Redesigning a nanobody against a bacterial acetyltransferase

The target is an acetyltransferase from Gammaproteobacteria, possibly a single domain of the full protein. The site is a mostly helical surface, bordered by loops and a little strand, that mixes acidic side chains with histidines and glutamines. All structures and binding effects described here are predictions, and nothing has been measured.

Target sequence: MVRAVEIKEALVTYQAIHHPMEKMFTVVLDQGHEAKVTYSQQGMVLHLDYSEVPEALRGKGYGGTMMEAVLHAIEQEGFKVVPECSYIKHYMDTHKDWAHLRAS

Starting nanobody: QVQLQESGGGLVQPGGSLRLSCAASGFSFSTYGMRWYRQAPGEEREFVAFINIDGSVTNYADSVKGRFTISRDNGKNTLYLQMNSLKPEDTAVYFCVAISLGGLRSWGQGTQVTVSS

In silico complex, binder last:
């Protein structure tokens, strides 16, 4: 008899906050730092044109943390993405888990 | 604690259909986005489908578009995957995944789907 394995919920650490009036998402990171992604919008398509991880946190994986949080929020809100920012384009090109969000 | 249990897998001929279910408990199902993933032997887990909290937003991997339909019944705390026009390459263990507001993923045990003549 196979029992359902109890799935341990990991600690929630990073959430994107959508600022529609400023056309950006922010993610509070560790040590009081904040990442951001800005966009321009055409209907339900967000053109993600800039991303920033504070210099103090660069090279430590926070770019991936920022991208996961922001793309999760975009998915939940029903948008599609055109990655104009080179970092975002590279991230989505190398993380097939988000391919379904690309605007055709 | 998040508990997810998939069912409805089995052996089916190419061109056939299956409906997978994922029973959820231990959390407020209606406040979580849900996904289906699959994993074939020797391969990484692959995104299949997404549905948001009220079902107003769905997304699909290109490989399953037009053949698979994700749905949810929040009154029954159940996620579904209707799989039509099945192909041998759809053979995999299928997992349901609950996604918290912060993006944390909780995985079910999986159910085997085998498409073979």
């Amino acid at each position: 008899m196979v029992r359902a394995v109890e799935i341990k919920e990991a600690l929630v650490t990073y959430q994107a906050i959508h600022h529609p009036m400023e056309k950006m998402f922010t993610v509070v990171l560790d040590q009081g730092h904040e990442a951001k992604v800005t966009y321009s919008q055409q209907g339900m398509v967000l053109h993600l044109d800039y991303s920033e991880v504070p210099e103090a946190l660069r090279g430590k994986g926070y770019g991936g943390t920022m991208m996961e949080a922001v793309l999760h929020a975009i998915e939940q809100e029903g948008f599609k993405v055109v990655p104009e920012c080179s970092y975002i384009k590279h991230y989505m090109d190398t993380h097939k888990d988000w391919a379904h969000l690309r605007a055709s | 604690q998040v508990q997810l249990q998939e069912s409805g897998g089995g052996l089916v001929q190419p061109g056939g259909s299956l409906r997978l279910s994922c029973a959820a408990s231990g959390f407020s199902f209606s406040t979580y986005g849900m996904r289906w993933y699959r994993q074939a032997p020797g391969e990484e887990r692959e995104f299949v489908a997404f549905i948001n909290i009220d079902g107003s937003v769905t997304n699909y991997a290109d490989s399953v578009k037009g053949r698979f339909t994700i749905s949810r019944d929040n009154g029954k705390n159940t996620l579904y995957l209707q799989m039509n026009s099945l192909k041998p390459e759809d053979t995999a263990v299928y997992f349901c995944v609950a996604i918290s507001l912060g993006g944390l993923r909780s995985w079910g045990q999986g159910t085997q789907v085998t498409v073979s003549s």

Residues are numbered sequentially along each chain, not by an antibody scheme. At the start, the binder's Arg35 forms salt bridges with the target's Glu75 and Asp97, and Asp97 also meets binder residues Tyr37 and Arg105. CDR3, the third of the nanobody's binding loops, lies against target His72. Each step modifies the reference, meaning the best design so far, and is judged against it.

Step 1 is L101A/G102A, in CDR3. Leu101 rests on target Gln15 and makes a backbone hydrogen bond to His72, while Gly102 only brushes Tyr14, Gln15 and His72. The pair is predicted to stabilize the complex and becomes the reference. Ala101 keeps the hydrogen bond, Ala102 meets target Thr13, and the binder's Gly103 adds a backbone bond to His72. The loop may simply sit better, though neither substitution can be credited alone.

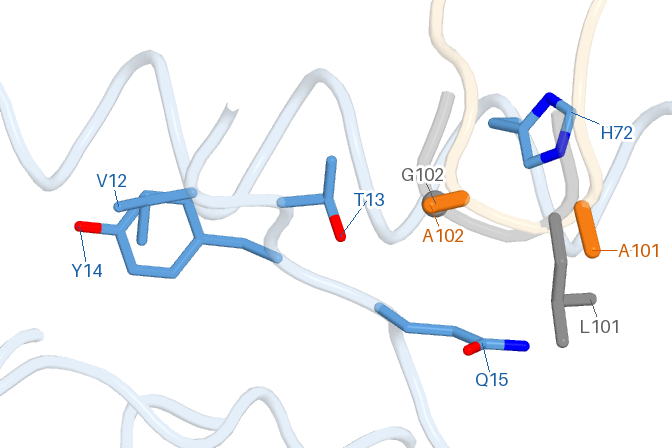
L101A/G102A near target Thr13, Gln15 and His72, with old side chains in gray, new ones in orange and target residues in blue. Throughout, dashed lines are the polar contacts of just the one model drawn; some don't hold up in repeat predictions, and the text doesn't count them.

Step 2, F29I/A102P, changes a CDR1 phenylalanine with no lasting target contact and the alanine against target Thr13. It is computed to be unfavorable and is dropped. Pro102 lies against target Gln15, Ala69 and His72, but binder residues 100, 101 and 103 lose their backbone bonds to His72, which may outweigh the contacts gained.

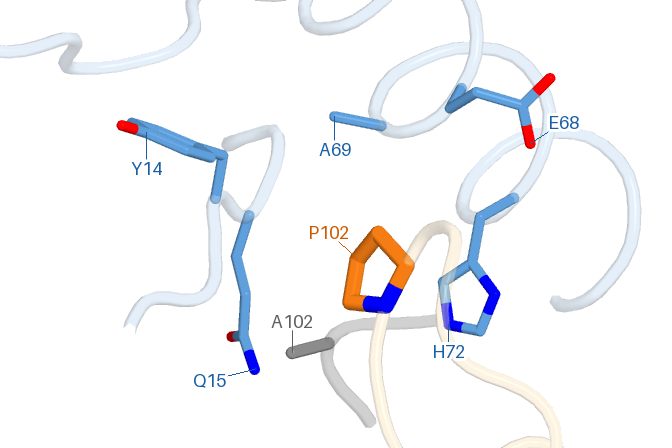
A102P near target Gln15, Ala69 and His72, with the old binder overlaid on the new pose.

In step 3, R35P/A102R replaces the CDR1 arginine that bridges target Glu75 and Asp97, along with the alanine on Thr13. The change is predicted to destabilize the complex severely, so the reference stands. No reliable binding arrangement emerges. Proline cannot replace the salt bridges and may also distort the local backbone.

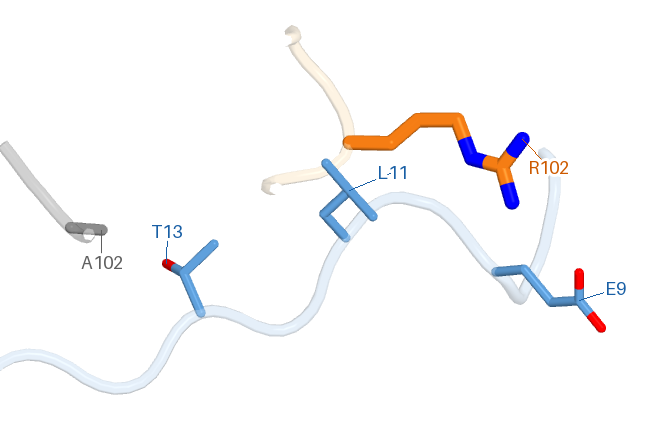
A102R overlaid on the earlier pose, near target Glu9, Leu11 and Thr13.

Step 4 tries N52H/A101N. Asn52, in CDR2, grazes target Gln76, and the Ala101 backbone bonds to His72. This pair is computed to be highly unfavorable and is set aside. The binder cannot be placed with confidence, so contacts offer no explanation, although both new side chains need more room.

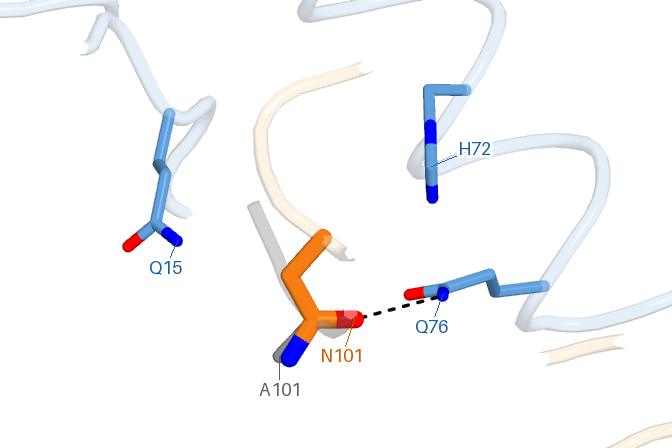
A101N beside target Gln15, His72 and Gln76.

Step 5 is F50N/A101L. Phe50, in CDR2, covers target Glu75 and Gln76, while Ala101 holds His72 through its backbone. The substitutions are predicted to destabilize the complex greatly and are not kept. Asn50 reaches only Glu75, the restored leucine makes just glancing contact, and the binder's Gly103 loses its bond to His72. Both the missing aromatic surface and a less well seated loop could contribute.

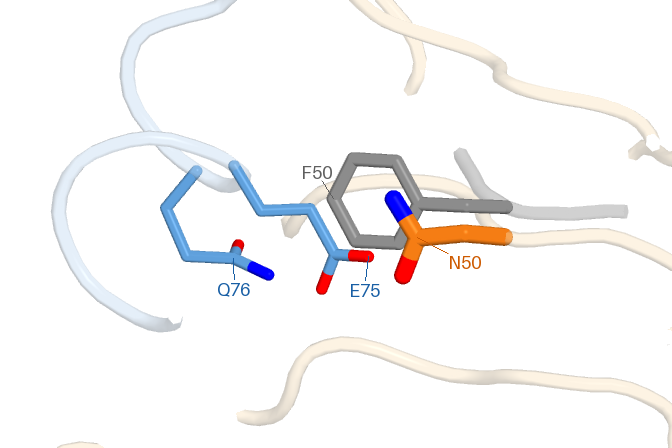
F50N beside target Glu75 and Gln76.

Step 6 makes one substitution, R105Q, at the CDR3 arginine paired with target Asp97. The result is computed to be strongly unfavorable, leaving the reference unchanged. There is no dependable pose to inspect. Glutamine can form hydrogen bonds but is shorter and neutral, which suggests that charge or reach matters here.

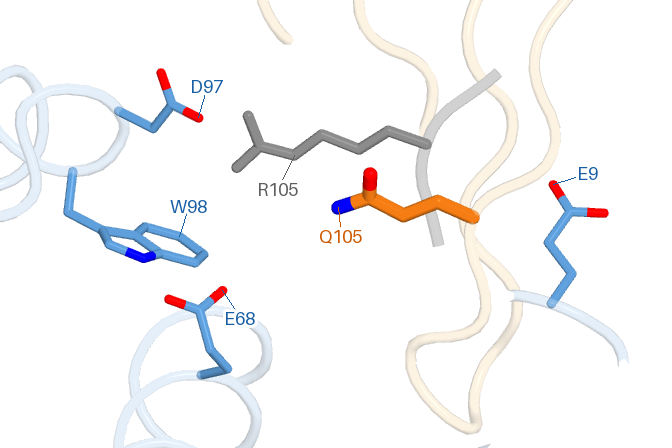
R105Q near target Glu68, Asp97 and Trp98.

In step 7, R35D/V57L alters the arginine bridging target Glu75 and Asp97 and a CDR2 valine resting on Gly78. Predicted to destabilize the complex sharply, the pair is discarded. The pose is uncertain, but an aspartate facing two acidic residues would probably be repelled. The leucine's effect cannot be separated out.

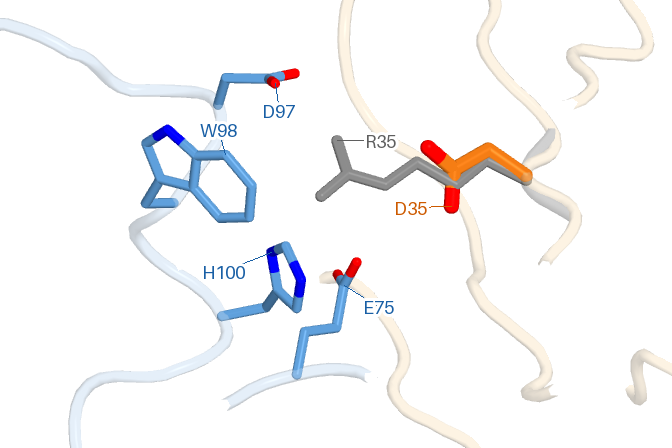
R35D overlaid on the earlier pose, near target Glu75 and Asp97.

Step 8, G103R/R105A, replaces the glycine whose backbone bonds to target His72 and the arginine paired with Asp97. It is computed to be unfavorable and is not adopted. The binder shifts and Arg103 forms a salt bridge with target Glu68, but Ala105 has no stable partner and Arg35 loses its bridge to Asp97. The new arginine may partly compensate for the old one.

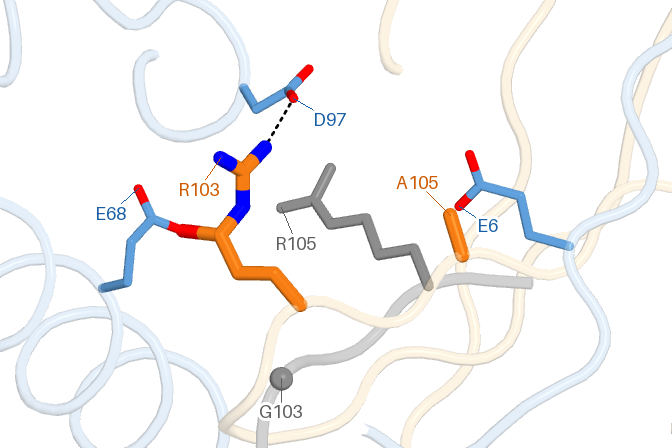
G103R/R105A near target Glu68 and Asp97, with the old binder overlaid on the new pose.

Step 9 brings F50R/S100W. Phe50 lies over target Glu75 and Gln76, and Ser100, in CDR3, makes a backbone bond to His72. Together they are predicted to destabilize the complex substantially, and the reference stays. No convincing pose results. Arginine might seem suited to Glu75, but it may pack less well than the ring, or the tryptophan may crowd the loop.

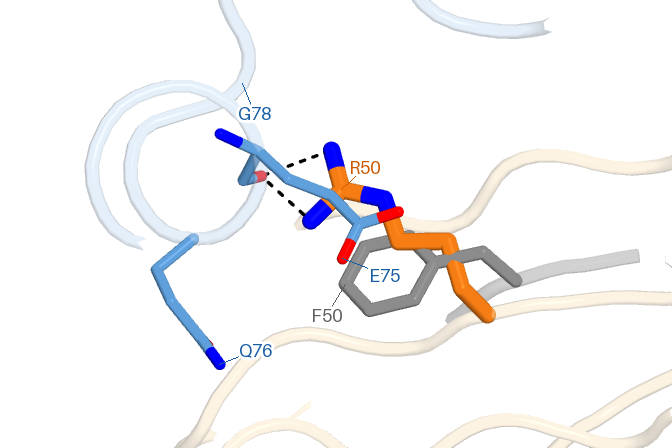
F50R beside target Glu75, Gln76 and Gly78.

Step 10 returns to the CDR3 partner of target Asp97 with R105V. Valine is computed to be very unfavorable and is rejected. The binder's placement is again unresolved. As with glutamine, the likely cost is the loss of a long, positive side chain near acidic residues.

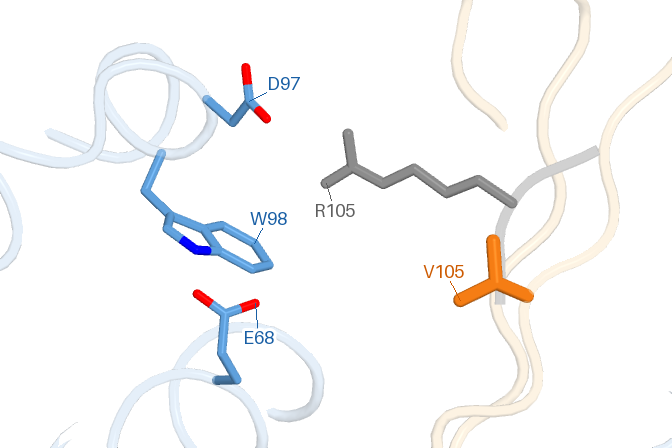
R105V near target Glu68, Asp97 and Trp98.

In step 11, R35V alone replaces the arginine between target Glu75 and Asp97. It is predicted to destabilize the complex markedly and goes no further. Val35 makes no lasting contact, and the binder shifts so that its framework Arg45 pairs with Asp97. That bridge appears to be a poor substitute, and this isolated change supports the importance of Arg35 in steps 3 and 7.

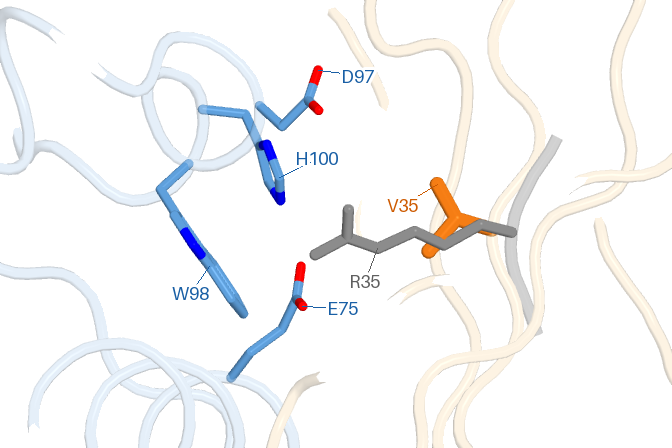
R35V near target Glu75, Asp97 and His100.

Step 12 is N52M/R105A, affecting a light touch on target Gln76 and a salt bridge to Asp97. The combination is computed to be strongly unfavorable, so neither change stays. It yields no trustworthy pose. Losing Arg105, this time with no new arginine nearby, could be explanation enough.

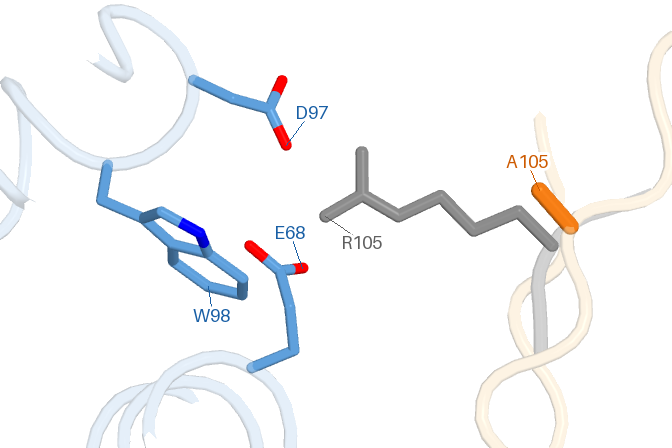
R105A overlaid on the earlier pose, near target Glu68, Asp97 and Trp98.

Step 13 tries G33N/A102P. Gly33, in CDR1, scarcely reaches target Gln76, and Ala102 sits on Thr13. This pair is predicted to stabilize the complex and becomes the new reference. In a shifted pose, Asn33 hydrogen bonds to Gln76, Pro102 nestles against Gln15, Ala69 and His72, and Ala101 takes over the Thr13 contact. Binder residues 100 and 101 lose their backbone bonds to His72. Since the same proline appears in step 2, the bond from Asn33 may tip the balance, but it is not tested alone.

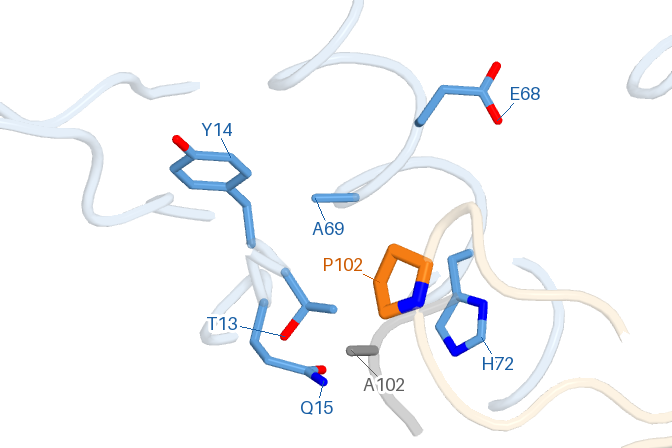
A102P among target Thr13, Gln15, Ala69 and His72.

Step 14 applies F29I by itself, at a residue with no regular target contact. The computed effect is roughly neutral, and the reference keeps Phe29. Ile29 also stays off the target, although the pose moves and the binder's Asn52 bonds to the backbone of Gln76. This position seems to accept either hydrophobic side chain.

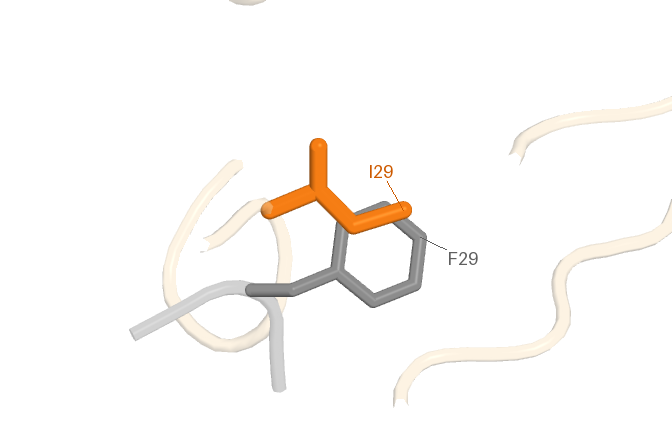
F29I, with no target residue close enough to be drawn.

In step 15, I99E/R105K changes a CDR3 isoleucine that now only skims target His72 and the arginine paired with Asp97. The variant is predicted to destabilize the complex and is dropped. Glu99 contacts His72 but sits near the like-charged Glu75. Lys105 finds no steady partner, and Arg35 loses its bridge to Asp97. Repulsion may contribute, and lysine may be unable to reproduce arginine's broad hydrogen-bonding tip.

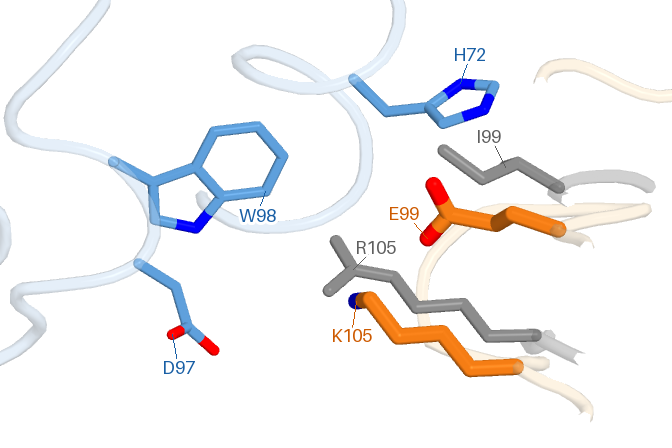
I99E/R105K near target His72, Asp97 and Trp98.

Step 16, Y32A, trims a CDR1 tyrosine that has no persistent contact with the target. The substitution is computed to be favorable and joins the reference. Ala32 makes no steady contact either. Elsewhere, the binder's Asn52 engages Gln76 and Arg105 gains a salt bridge to Glu68, while Arg35 loses its bridge to Asp97 and Asn59 leaves target Lys80 and His100. The benefit is presumably indirect, and this mixed exchange does not clearly explain it.

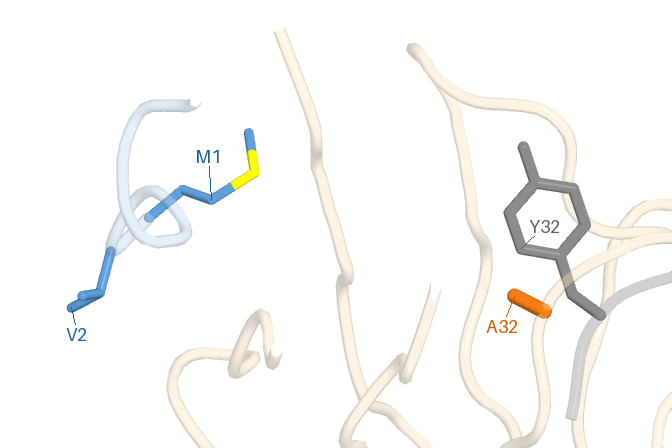
Y32A with target Met1 and Val2.

Step 17 is G103P, at a CDR3 glycine that now lightly touches target Glu68. Proline here is predicted to destabilize the complex severely, so glycine stays. Pro103 meets target Thr13 and Pro102 gains a backbone bond to Tyr14, but Pro102 leaves Gln15 and Arg105 loses Glu68. Consecutive prolines may stiffen the loop into a less suitable shape.

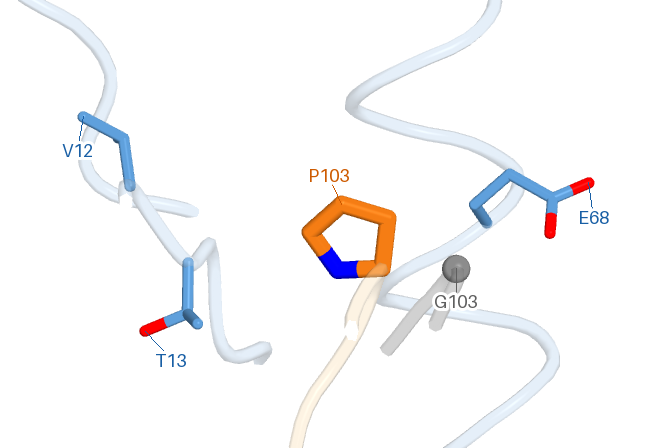
G103P near target Val12, Thr13 and Glu68.

The best design overall comes from step 16 and carries Y32A/G33N/L101A/G102P relative to the start. It is computed to be far more favorable than the starting nanobody, and its interface is predicted with confidence.

Final nanobody: QVQLQESGGGLVQPGGSLRLSCAASGFSFSTANMRWYRQAPGEEREFVAFINIDGSVTNYADSVKGRFTISRDNGKNTLYLQMNSLKPEDTAVYFCVAISAPGLRSWGQGTQVTVSS

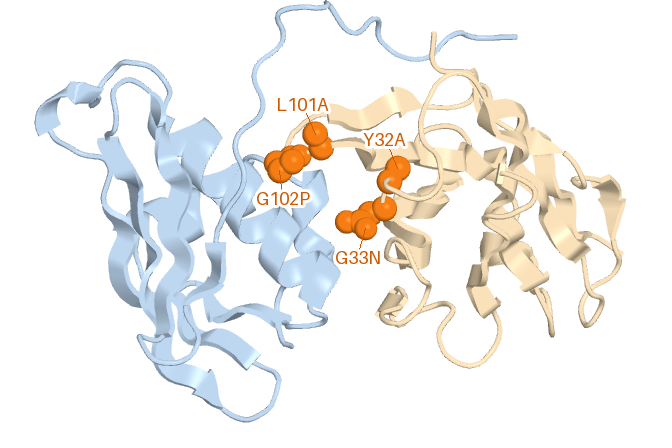
The whole final complex, with the target in pale blue, the binder in pale orange and side chains that differ from the start as orange spheres.

Against this target, the predictions most consistently favor arginine at binder positions 35 and 105. In the final model, Arg35 pairs with target Glu75 and bonds to the backbone of Asp97, while Arg105 pairs with Glu68. Aromatic binder residues accompany them: Phe50 over Glu75 and Gln76, and the untested framework residues Tyr37 and Phe47 on Asp97 and His100.

The predictions also favor asparagines at binder positions 33 and 52 to hydrogen bond with target Gln76, and alanine over tyrosine at 32. Alongside Asn33, the preferred CDR3 has a small Ala101 on Thr13, Pro102 against Gln15, Ala69 and His72, and a flexible Gly103. They argue against replacing either arginine or putting proline at 103. More tentatively, since the evidence comes from paired substitutions, they discourage acidic side chains near target Glu75, giving up the ring at 50, and adding bulk at 100 or 101.